The site on this target is mostly charged. Acidic side chains line much of it, a few basic ones sit among them, and small greasy patches lie between. A binder therefore has to pair its charges correctly while still burying some hydrophobic surface. The target is tropinone reductase I from flowering plants (Mesangiospermae), an enzyme of tropane alkaloid biosynthesis; the chain used may be a single domain of it.

Target sequence: MAELREKWSLKGTTALVTGGSKGIGYAIVEELANFGARVYTCSRNENELQECLDIWRKKGLKVEGSVCDLLSRTEREKLMKTIEDVFDGKLNILVNNAGVAIHKEAKDFTKQDYNIIMGTNFEAAYHLSQIAYPLLKASQNGNVIFVSSIAGFSALPSLSLYSASKGAINQMTKNLACEWAKDNIRVNSVAPAVILTPQIETAIKV

The binder is a nanobody, numbered sequentially along the chain shown.

Starting binder sequence: QVQLVESGGGLVQAEGSLRLSCLVSGDIFSIATLGWYRQAPGKQREFVARITVYGEIKYADSVRGRFTISKDNSKKTLYLQMGSLQPEDTAVYYCRLLFLRIYWGQGTQVTVSS

Both the structures and the changes in binding reported here were computed by a model that scores predicted interfaces; nothing was measured, and whether any of these designs binds is unknown.

In the starting model, binder R50 (CDR2) and R96 (CDR3) faced target D85, with R50 also reaching target D88. Binder E56 paired with target K62, and binder R101 with target E46. In CDR3, binder F99 and L100 covered target L49, Q50 and L53, and the backbone of L100 hydrogen-bonded with that of target G65 and V67. Binder I31 and T33, both in CDR1, met target R57 and E64. Each round below was compared with the current lead.

## Round 1: R50->Y

On the matter of R50->Y, predicted binding suffered badly, and the starting design remained the current lead. R50, in CDR2, had formed salt bridges with target D85 and D88, hydrogen-bonded to the backbone of D85 and packed against V86. The model could not place Y50 with confidence, so its own contacts cannot be read. A likely reason for the loss is that tyrosine carries no positive charge to offer the two aspartates.

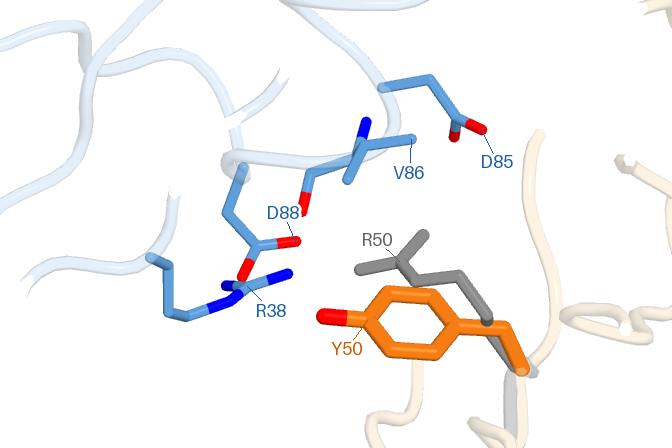
R50->Y laid onto the earlier design's pose, with the old side chain in gray, the new one in orange and target R38, D85, V86 and D88 in blue. In every panel, a dashed line is a polar contact in that particular model; the description keeps to bonds found in a majority of the models.

## Round 2: R101->E

R101->E was predicted to make binding far weaker, and the lead did not change. R101 sits in CDR3, where it had formed a salt bridge with target E46. No reliable placement was obtained for E101. The substitution put a negative charge where the partner is itself negative, so repulsion probably contributed.

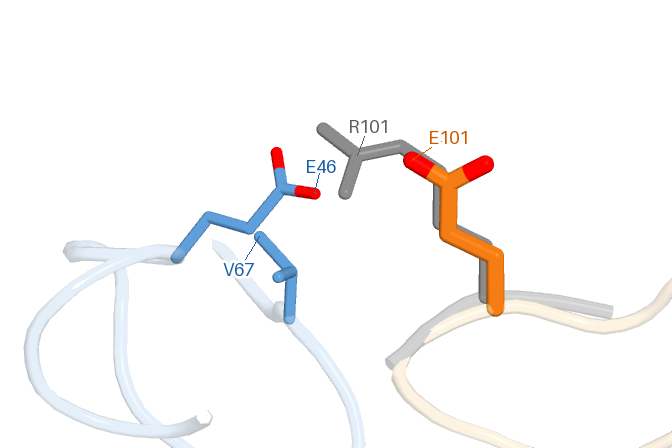
R101->E beside target E46 and V67.

## Round 3: T33->S/R101->Y

The T33->S/R101->Y variant probably binds more strongly, by the model's estimate, and it became the current lead. S33, in CDR1, kept the hydrogen bond to target E64 that T33 had made. At position 101, the salt bridge with target E46 gave way to a hydrogen bond, with packing on E46 and V67. Nearby, binder I102 replaced L98 against target T82. Tyrosine's mix of polar and aromatic character may suit this spot, but the two substitutions were not separated.

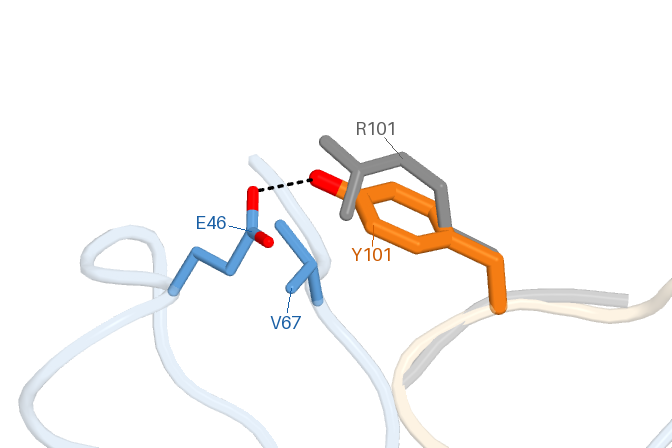
R101->Y beside target E46 and V67.

## Round 4: E56->D

On the matter of E56->D, predicted binding was essentially unaffected, and the lead was kept. E56, in CDR2, formed a salt bridge with target K62, and D56 formed the same one. Aspartate is shorter but has the same charge, which is probably what matters most here.

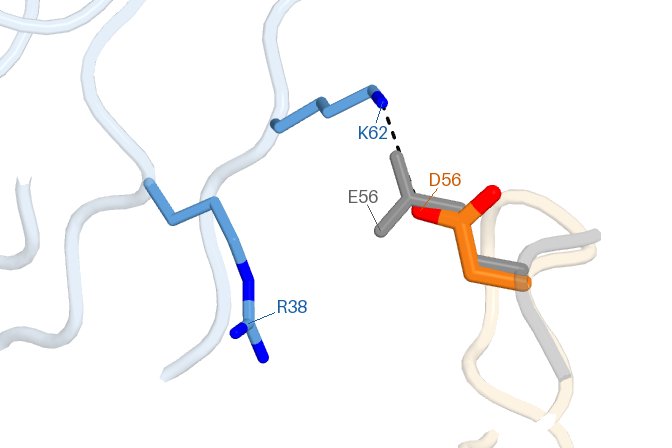
E56->D near target R38 and K62.

## Round 5: I102->F

I102->F made predicted binding much weaker, so it was not carried forward. I102 lies near the end of CDR3 and packed on target T82; F102 packed on the same residue. The listed contacts therefore do not explain the size of the drop. The larger aromatic ring may simply fit poorly.

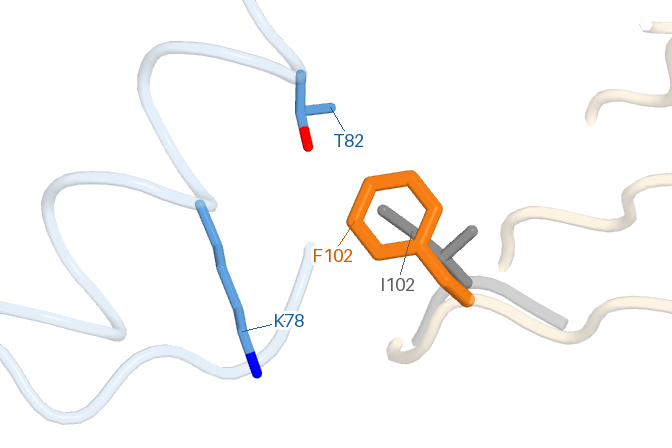
I102->F near target K78 and T82.

## Round 6: R50->L/K58->R

The R50->L/K58->R variant probably binds far less strongly, according to the model, and the lead stood. Both positions are in CDR2. R50 had bridged target D85 and D88, and K58 had a salt bridge with D88. Neither new side chain was placed with confidence. Leucine cannot replace the lost charge at position 50, whereas arginine keeps it at 58, so the first change is the likelier culprit, though the pair was tested only together.

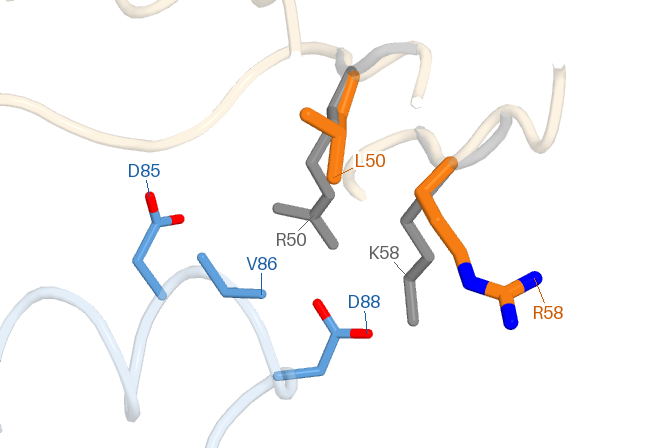
R50->L/K58->R laid onto the earlier design's pose, with target D85, V86 and D88.

## Round 7: I31->V

On the matter of I31->V, predicted binding was about the same, and the lead was retained. I31, in CDR1, packed on target R57, and V31 did likewise. Trimming one aliphatic side chain to a slightly smaller one probably changed too little to matter.

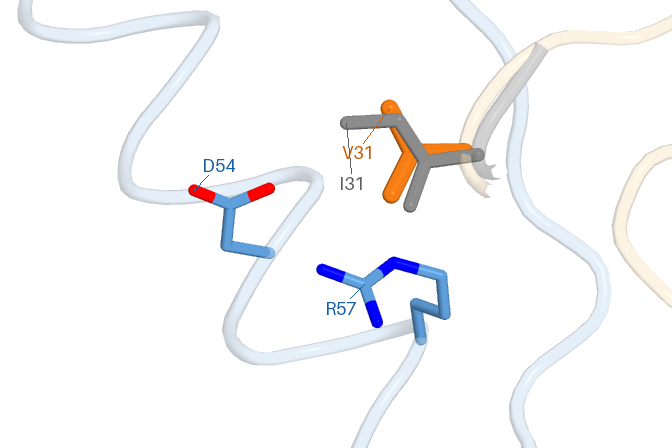
I31->V near target D54 and R57.

## Round 8: I31->Y/L100->F

I31->Y/L100->F was expected to make binding far weaker, and the lead was left in place. I31 had packed on target R57. L100, in CDR3, had packed on target L49 and Q50 while its backbone paired with G65 and V67. Neither replacement was modelled with confidence. Added aromatic bulk may have disturbed the fit, but nothing here shows which substitution did the harm.

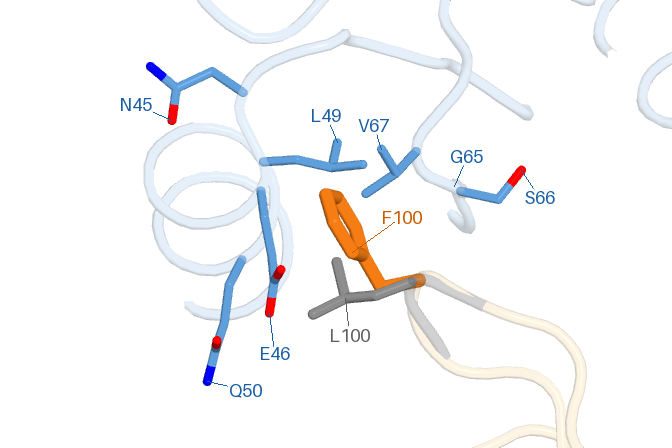
L100->F laid onto the earlier design's pose, with target N45, E46, L49, Q50, G65, S66 and V67.

## Round 9: S33->N

The S33->N variant probably binds about as strongly as the lead, in the model's view, and was not adopted. In CDR1, N33 kept the hydrogen bond to target E64 and added packing against it. Contact with target T82 passed from binder I102 back to L98. Asparagine is larger than serine but still polar, which may be why little changed.

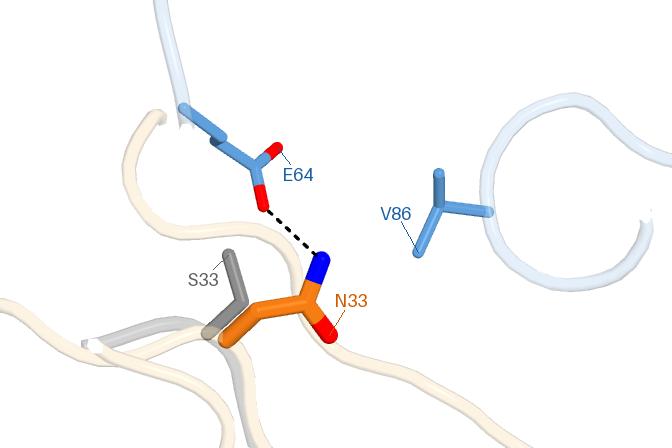
S33->N near target E64 and V86.

## Round 10: I102->V

On the matter of I102->V, predicted binding was roughly unaffected, and the lead stayed as it was. Where I102 in CDR3 had packed on target T82, V102 made only marginal contact, and binder L98 took up packing there. The neighbor's contact may have made up for the smaller side chain.

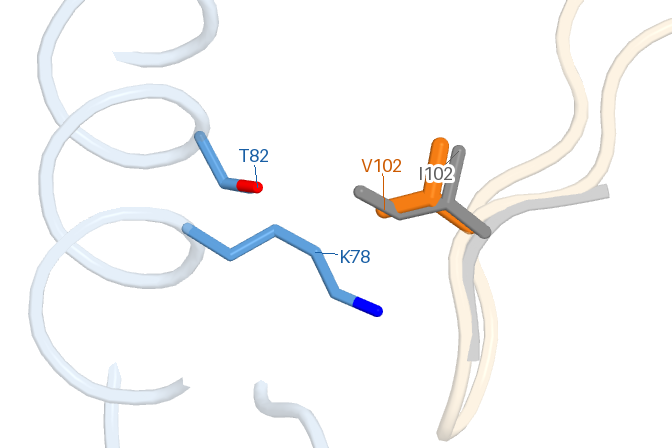
I102->V near target K78 and T82.

## Round 11: V53->I/Y101->R

V53->I/Y101->R was predicted to make binding weaker, and the lead held. V53, in CDR2, had touched target R57 only lightly; I53 packed on target E64 instead. R101 exchanged tyrosine's hydrogen bond and packing for a salt bridge with target E46. The S33 hydrogen bond to E64 and the I102 packing on T82 both disappeared. A greasy side chain against acidic E64 is a poor chemical match, but the loss cannot be assigned to either substitution.

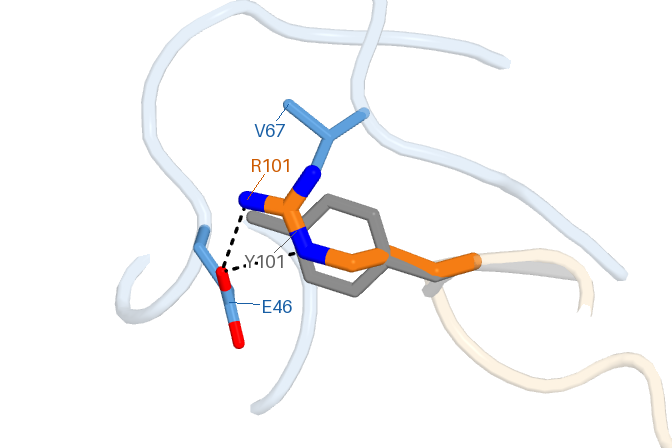
Y101->R beside target E46 and V67.

## Round 12: I102->W

The I102->W variant probably binds less strongly, the model indicated, and it was set aside. In CDR3, W102 gained contacts, packing on target K78 and T82 and hydrogen-bonding to T82, while binder S33 lost its hydrogen bond to E64. The new contacts evidently did not pay for themselves; as with phenylalanine, the bulk of the ring may be the problem.

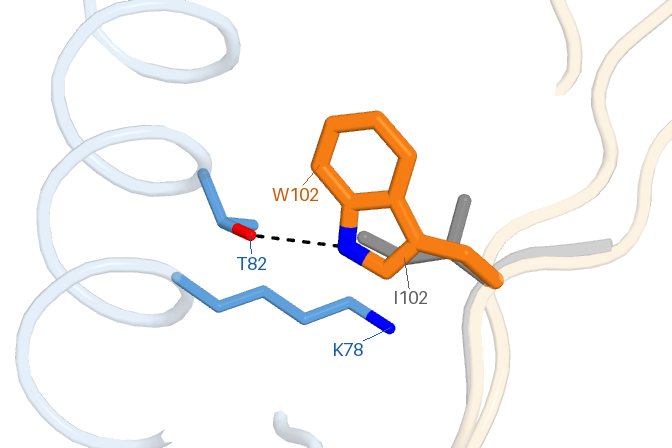
I102->W near target K78 and T82.

## Round 13: V53->S

On the matter of V53->S, predicted binding improved, and this variant became the current lead. V53 in CDR2 had only brushed target R57. S53 packed on target E64 and hydrogen-bonded to it through both its side chain and its backbone, while S33 gave up its own hydrogen bond to that residue. A small polar side chain probably suits acidic E64 better than an aliphatic one.

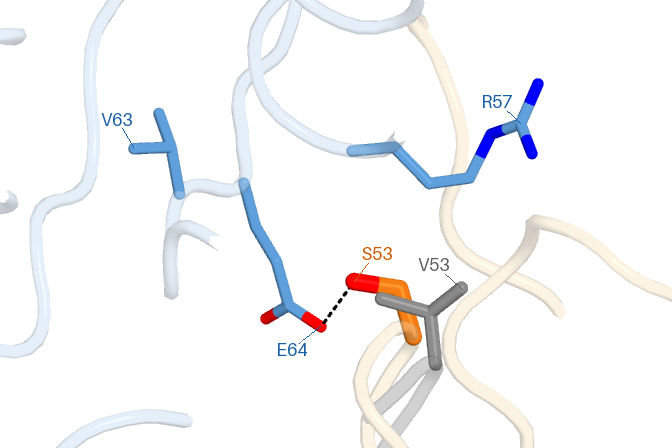
V53->S near target R57, V63 and E64.

## Round 14: I31->V/Y101->M

I31->V/Y101->M made predicted binding far weaker, and the lead was unchanged. V31 still packed on target R57, but M101 barely met target E46, losing tyrosine's hydrogen bond and its packing on E46 and V67. Binder K58 gained a salt bridge with target D88, and L100 packed on E46, without rescuing the design. Since I31->V alone had been nearly neutral in an earlier lead, the loss of tyrosine is the likelier cause.

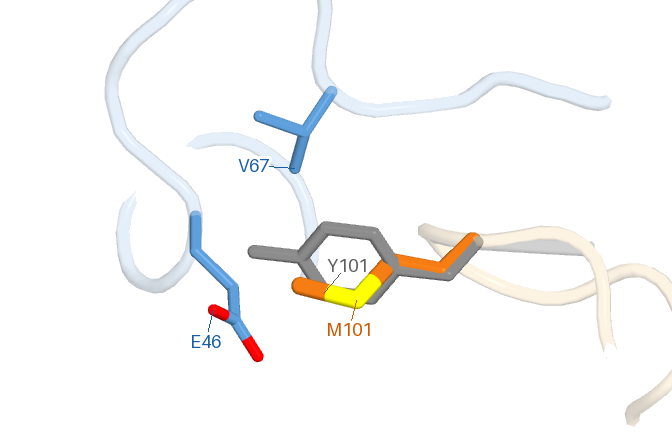
Y101->M beside target E46 and V67.

## Round 15: I31->K

The I31->K variant probably binds more strongly, by the model's reckoning, and it replaced the lead. I31 in CDR1 had packed on target R57. K31 gave up that contact and formed a salt bridge with target D54. Pairing opposite charges is the likely source of the gain.

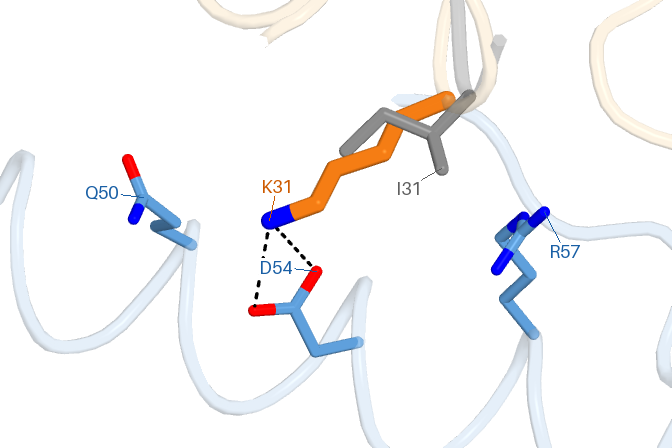
I31->K near target Q50, D54 and R57.

## Final design

The last lead was the best overall. It carried I31->K, T33->S, V53->S and R101->Y, and its predicted binding was far stronger than that of the starting design.

Final binder sequence: QVQLVESGGGLVQAEGSLRLSCLVSGDIFSKASLGWYRQAPGKQREFVARITSYGEIKYADSVRGRFTISKDNSKKTLYLQMGSLQPEDTAVYYCRLLFLYIYWGQGTQVTVSS

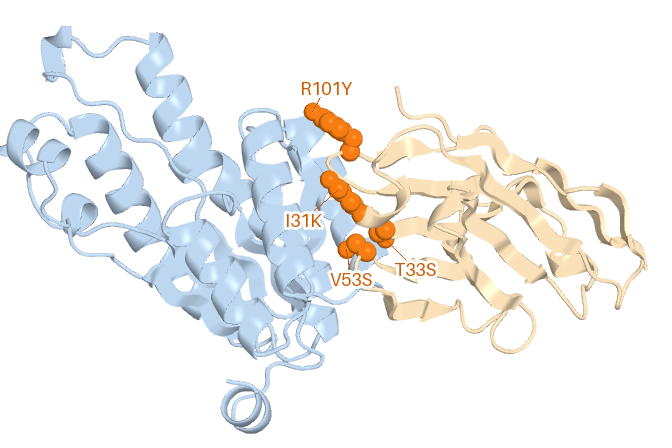
The whole final complex, with the target in pale blue, the binder in pale orange and the side chains that differ from the start as orange spheres.

## What this site favors

The predictions favored a binder that answers the target's acidic residues with matched, well-placed partners. Position 50 appeared to need arginine for target D85 and D88: tyrosine failed there, as did leucine when combined with K58->R. Lysine at 31 was favored for reaching target D54, while isoleucine and valine were interchangeable but lesser choices. At 56, either acid served to pair with target K62.

Facing target E64, small polar side chains were favored: serine at 53, and serine or asparagine at 33, where threonine was never compared alone. Position 101 favored tyrosine beside target E46 and V67. Glutamate there was strongly disfavored, methionine probably so, and arginine seemed second best, though it was compared with tyrosine only alongside other changes.

Position 102 favored a modest aliphatic side chain, isoleucine or valine, over phenylalanine or tryptophan. L100 appeared to anchor CDR3 through packing and backbone pairing; its one replacement, phenylalanine, failed in company with I31->Y, so the case for leucine is suggestive only. R96 and F99 also made contacts throughout the final interface, with target D85 and with Q50 and L53, but neither was varied.

The things to avoid, on these predictions, are removing the positive charge at 50, placing a negative charge against E46, and adding aromatic bulk at 102.